# Minibinder design against a STAS-like domain-containing protein

This site asks a binder to handle several kinds of chemistry at once: greasy side chains along a helix, a strand whose backbone offers hydrogen bonds, and positively charged groups at the margins. The target is a STAS-like domain-containing protein from Pseudomonadota, possibly just one domain of it, and the binder has 79 residues. All structures and binding effects here are computed, not measured, and may be mistaken.

Target sequence: MMTELSVVQFSRYPAGRTENDGPFNGAKYRKEVLVPALERAKKAGDRLRISLDGARTYGSSFLDEAFGGLVRNEGYSAGDLRSLIEVVIADPGYEIYRQLIYKFIDEAEGRTH

Starting binder: MRRLSYREKRRLVDRAILKVLARSRVFDLNIDFEENIISLKIDSGDAREIIRLLRRLGIDYKVKRLKGSSLINFRIPKQ

The two are predicted to dock like this:
Amino acid sequence: MMTELSVVQFSRYPAGRTENDGPFNGAKYRKEVLVPALERAKKAGDRLRISLDGARTYGSSFLDEAFGGLVRNEGYSAGDLRSLIEVVIADPGYEIYRQLIYKFIDEAEGRTH
Amino acid sequence: MRRLSYREKRRLVDRAILKVLARSRVFDLNIDFEENIISLKIDSGDAREIIRLLRRLGIDYKVKRLKGSSLINFRIPKQ
Repeated sequence: MMTELSVVQFSRYPAGRTENDGPFNGAKYRKEVLVPALERAKKAGDRLRISLDGARTYGSSFLDEAFGGLVRNEGYSAGDLRSLIEVVIADPGYEIYRQLIYKFIDEAEGRTH
Repeated sequence: MRRLSYREKRRLVDRAILKVLARSRVFDLNIDFEENIISLKIDSGDAREIIRLLRRLGIDYKVKRLKGSSLINFRIPKQ
């Protein structure tokens, strides 16, 4: 059975890094949704599928804190995340955000600017 | 000449932004999928390529130069 998430179920307007930026921020999503789901998927031998569709917008800082923060703050390697996470889209307009997620993961390990 | 559709313009803009992502840091990107408003903060050198494309597509834009980066705001109107 596949572990699946939809970011829009957390917020239609995911934005900001921490509570000072608002309640639906990247650190909250990382700690409360992503990490538990990743650990479930790892234990089950599955990948975690994450759909981006439906959100009205995405803050790039939200994506960096949520996904880049997996490397910086939660101890995952970028390689492990690429094998564990499948970012899915139906509307091609979300492709940019899919690529940003992978870029933030890679940059967090390499510290590239 | 025949004008490009919203989808065609959006595809070209997305491709250009993806090329910038592949080679450079994007400092901020926000896309409002209901109003089709894009806000993009990138290195000023990369911003020139985006601006050229927007002009070629007939898309109105605003640009603000910052220290080493540029903030571009534009809307791709549907139809």

At the start, the binder's first helix lies against target I96, Q99, L100 and K103. Its first strand runs past target T57, S60 and Y97, and the following loop reaches target R12 and R56. Each mutant is made from the running best and compared with it.

Mutant 1. Were the binder to take on L21Y, the predicted result would be a large improvement in binding. In the binder's first helix, L21 touches target L100 and K103. Tyrosine keeps both, extends to target F104 and hydrogen-bonds to target S60. A ring with a polar tip plausibly suits this greasy patch with polar borders. The change is carried forward.

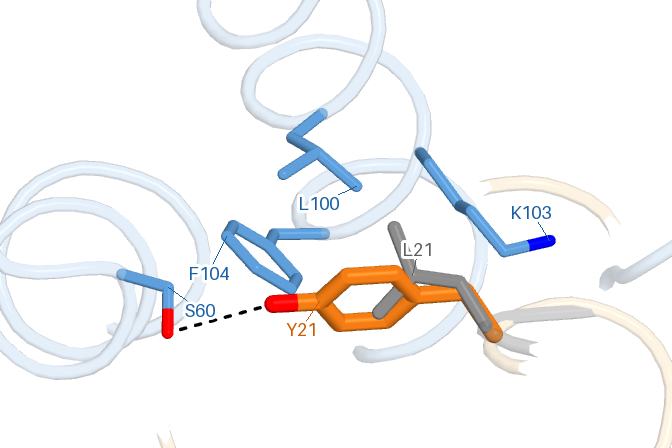
L21Y near target S60, L100, K103 and F104, with the old side chain in gray (overlaid on the new pose), the new one in orange and target residues in blue. Dashes in these pictures mark polar contacts in a single prediction; the text goes by what most predictions agree on, which may be fewer bonds.

Mutant 2. Looking at Y21F/L29A/I31M, the predicted binding verdict is strongly unfavorable. F21 keeps the ring contacts but has no hydroxyl for target S60. On the binder's strand, A29 gives up leucine's packing against target I96 and Y97, while M31 still touches Y97 and adds I96. The missing hydroxyl and the smaller side chain at 29 are both possible causes.

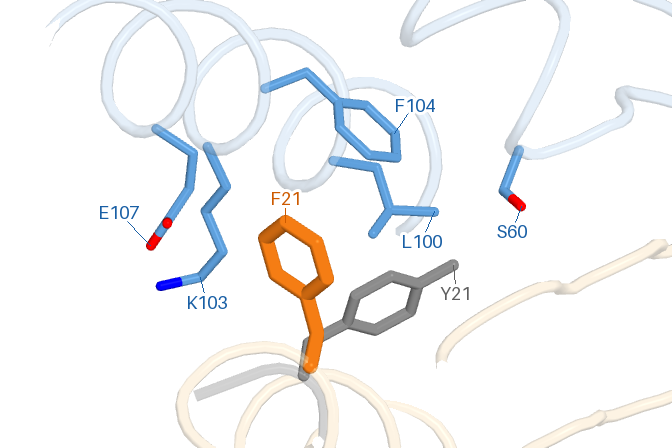
Y21F near target S60, L100, K103, F104 and E107.

Mutant 3. With D14S/L29N/E34D, the binder likely ranks far below the running best. Helix residue S14 trades contact with target I96 for a hydrogen bond to the backbone of target P92. N29 hydrogen-bonds to target Y97 but loses leucine's packing and its backbone pairing with target S60. In the loop, D34 keeps the salt bridges to target R12 and R56. The new polar bonds appear to be poor compensation for the lost packing.

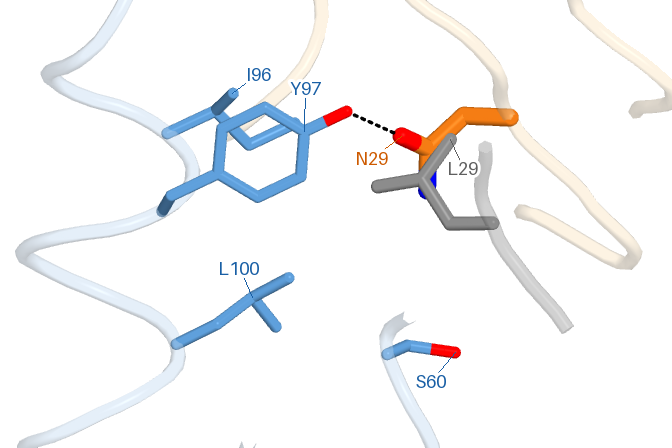
L29N near target S60, I96, Y97 and L100.

Mutant 4. Predicted binding strength for the Y21D/I31V/E35Y variant seems much lower than for the running best. D21 makes no lasting contact where tyrosine covers target L100, K103 and F104. V31 stays against target Y97 and gains a backbone bond to target Y58, and binder position 35 only grazes target R56 either way. A short, charged side chain facing the greasy patch is the likeliest cause.

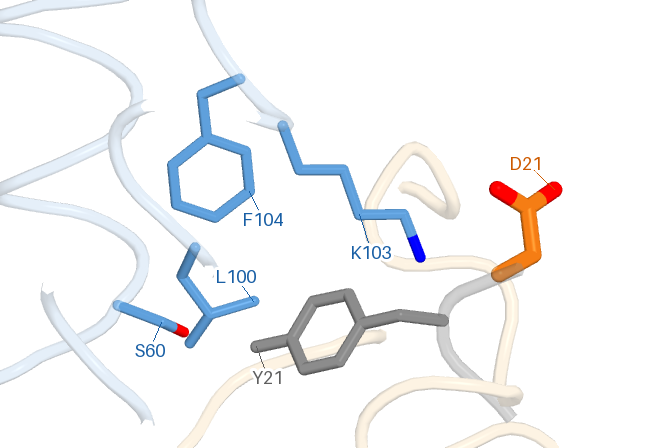
Y21D near target S60, L100, K103 and F104.

Mutant 5. The A22E/F33V/I37R variant is set against the running best, and its modelled binding is found to be superior. On the helix, A22 hardly reaches target K103, whereas E22 forms a salt bridge with it. V33 keeps the loop's backbone bond to target R56 and its contact with target Y94, but sheds phenylalanine's other packing. Position 37, on the binder's second strand, stays off the interface. The charge pair is an appealing explanation, though it is not tested alone. All three changes are carried forward, and in this model binder Y21 hydrogen-bonds to target E107 instead of S60.

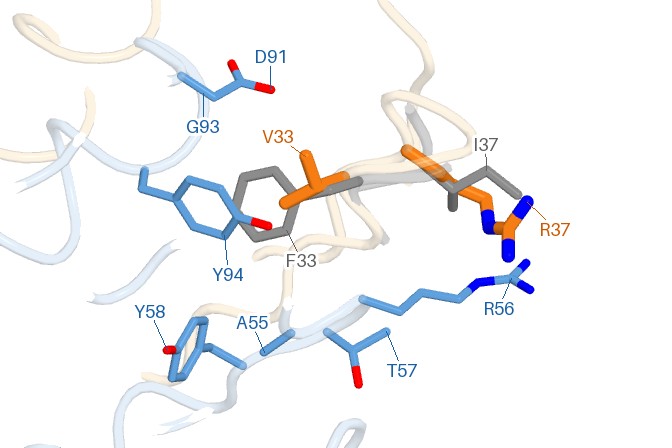
F33V and I37R, shown with target R56, T57, Y58, G93 and Y94.

Mutant 6. Were the binder to take on R10H/D14Y/Y21D, the expected result would be a large loss of binding. In the running best, these helix positions contact target G93, I96 and the patch around L100, respectively. The mutant cannot be placed reliably on the target, so its contacts cannot be read. It does share D21 with mutant 4.

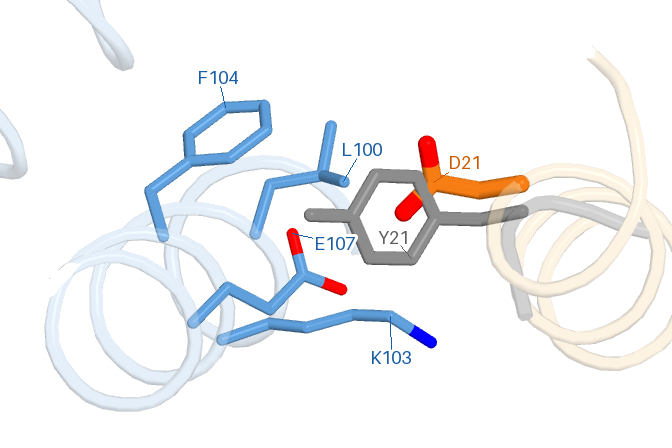
Y21D near target L100, K103, F104 and E107.

Mutant 7. Looking at Y21L/N30S/V33Y, the predicted binding verdict is unfavorable. L21 still touches target L100 but loses F104 and the bond to E107, and the salt bridge from binder E22 also disappears. Strand position 30 only skims the target, before and after. Y33 adds contacts with target R56, G93 and Y97, but these apparently do not offset the losses along the helix.

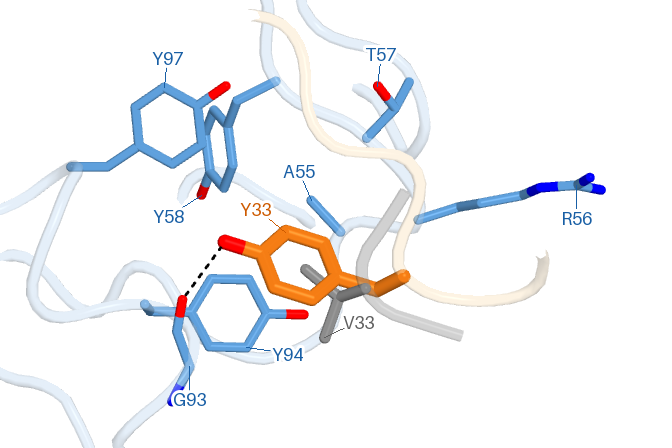
V33Y near target R56, G93, Y94 and Y97.

Mutant 8. With D14N/I31L/E34R, the binder likely ranks below the running best. N14 and L31 keep the contacts of the residues they replace. R34 gives up the salt bridges to target R12 and R56 and brings a positive charge close to R56. Repulsion in place of attraction is a reasonable explanation, although binder R10 also loses its hold on target G93.

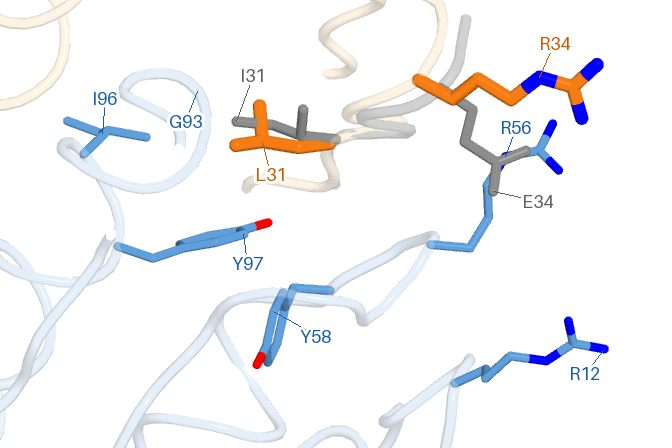
I31L and E34R, shown with target R12, R56, Y58 and Y97.

Mutant 9. Predicted binding strength for the I31F variant seems much lower than for the running best. Like isoleucine, F31 makes backbone bonds to target Y58 and Y97 and rests against Y97, and it also reaches target G93. The contacts do not explain the drop. Since this is the only change, the position may demand a particular side-chain shape.

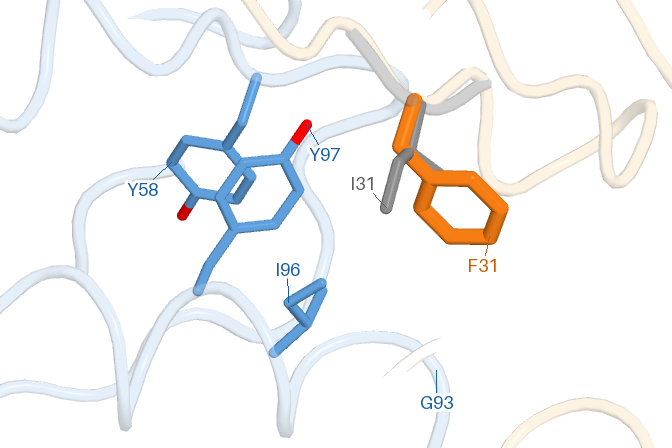
I31F near target Y58, G93, I96 and Y97.

Mutant 10. The F27D/N30S/K78Y variant is set against the running best, and its modelled binding is found to be far inferior. On the binder's strand, F27 lies against target L100, while D27 has no stable partner. Position 30 remains marginal and position 78 stays away from the target. Binder E22 loses its salt bridge too. Swapping a ring for a charge beside a greasy residue may be the main cost.

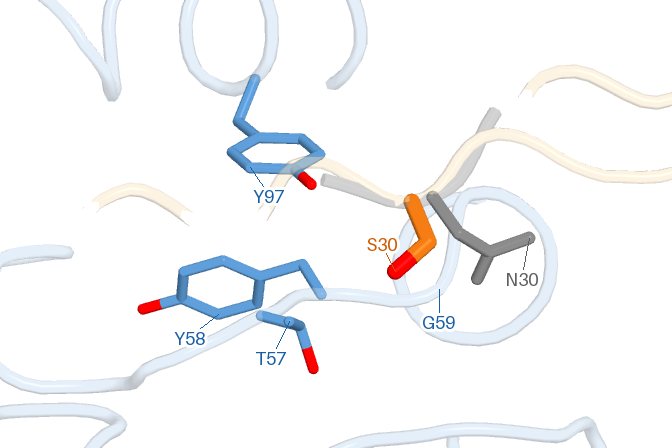
N30S near target T57, Y58, G59 and Y97.

Mutant 11. Were the binder to take on V13I/Y21L/V33Y, the predicted result would be a loss of binding. Helix position 13 makes no firm contact in either form. L21 keeps only a backbone bond to target K103, and neighboring binder L18 loses target L100 and K103. Y33 again spreads over target R56, G93 and Y97. As in mutant 7, extra loop contacts do not seem to replace the ring at 21.

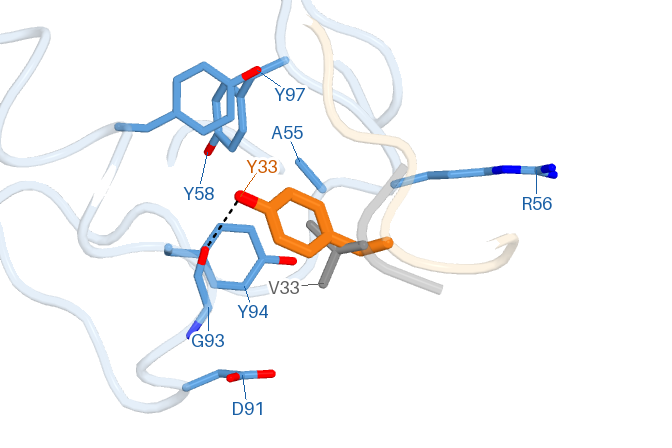
V33Y near target R56, G93, Y94 and Y97.

Mutant 12. Looking at L18F/N30H/E34L, the predicted binding verdict is strongly unfavorable. F18 keeps target Q99, L100 and K103 but loses I96. H30 gains contact with target G59, while the backbone bond between binder I31 and target Y58 disappears. L34 still touches target R56 but cannot form salt bridges. Together with mutant 8, this suggests that position 34 benefits from a negative charge.

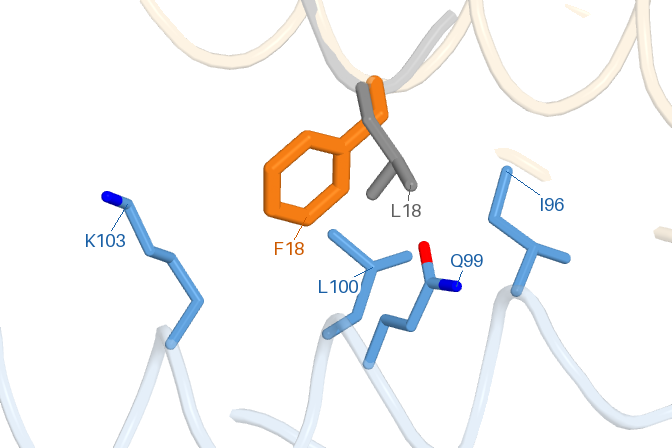
L18F near target I96, Q99, L100 and K103.

Mutant 13. With Y21A/E22K/I31L, the binder likely ranks far below the running best. A21 retains only target K103, leaving L100, F104 and E107 behind. K22 replaces the salt bridge with a lysine lying against target K103, another positive side chain. L31 makes the same contacts as isoleucine. Either helix change could account for the loss.

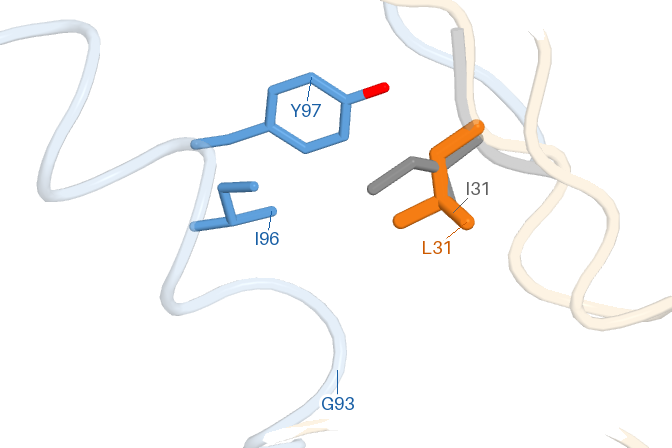
I31L near target G93, I96 and Y97.

Mutant 14. Predicted binding strength for the N36A/I38F/Q79N variant seems higher than for the running best. Positions 36 and 38 lie on the binder's second strand and 79 ends the chain. None has a steady partner on the target before or after, so direct contacts do not explain the gain, and an effect on the binder's own fold is only a guess. All three changes are carried forward. In this model, binder Y21 reaches target H113 and no longer bonds to E107.

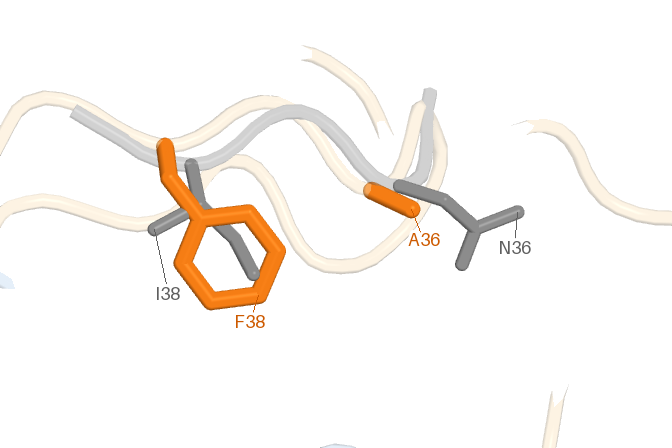
N36A and I38F, with no target residue close enough to draw.

Mutant 15. The Y21L variant is set against the running best, and its modelled binding is found to be far inferior. Leucine keeps target L100 but gives up F104 and H113, and binder L18 loses target L100 and K103. This lone change reverses mutant 1 in a new background. It suggests that tyrosine both covers more of the target and helps seat the helix.

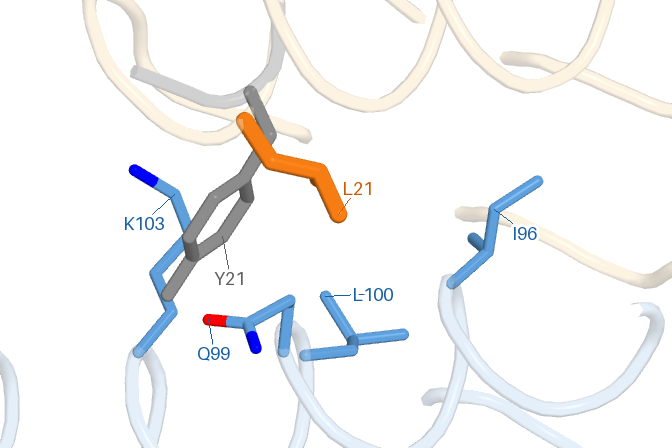
Y21L near target I96, Q99, L100 and K103, with the old binder overlaid on the new pose.

Mutant 16. Were the binder to take on F27Y/D28A/I31S, the expected result would be a large loss of binding. All three changes sit on the first strand. Y27 loses contact with target L100, and A28 loses the hydrogen bond to target S60. S31 keeps its backbone bonds and adds a hydrogen bond to target Y97, but offers much less nonpolar surface. The loss cannot be assigned to any one change.

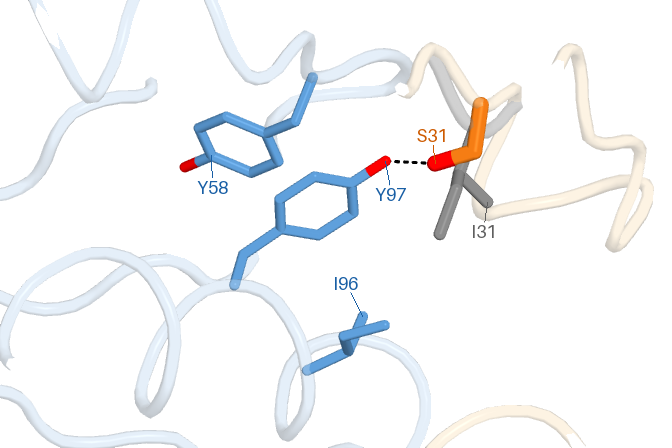
I31S near target Y58, I96 and Y97.

The best design overall is mutant 14, which carries L21Y/A22E/F33V/N36A/I37R/I38F/Q79N. It is predicted to bind far better than the start, and its interface is modelled with confidence.

Final binder: MRRLSYREKRRLVDRAILKVYERSRVFDLNIDVEEARFSLKIDSGDAREIIRLLRRLGIDYKVKRLKGSSLINFRIPKN

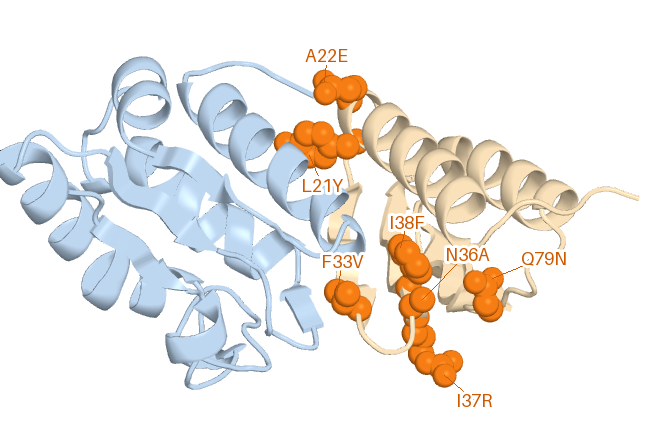
The final complex, with the target in pale blue, the binder in pale orange and side chains that differ from the start as orange spheres.

The predictions favor a binder that covers the target's greasy helix, pairs with its strand backbone and answers its positive charges with acids. The firmest preference is for tyrosine at binder position 21, against target L100, K103 and F104. Its ring contacts persist across the improved designs while its hydrogen-bond partner varies. Isoleucine at 31, against target Y97, is clearly preferred over phenylalanine, and no mutant that replaces it comes out ahead.

The remaining preferences rest on combined changes and are less certain. They favor nonpolar binder side chains at L18, F27 and L29 to cover target I96, Y97 and L100, and backbone bonds from binder 29, 31 and 33 to target S60, Y58 and R56. Valine suffices at 33. Among the binder's acids, E22 pairs with target K103, D32 with R56 and E34 with R12 and R56, while D28 hydrogen-bonds to target S60. The predictions argue against small or charged residues at 21, a bulky ring at 31, polar replacements at 27 and 29, and positive charges at 22 and 34.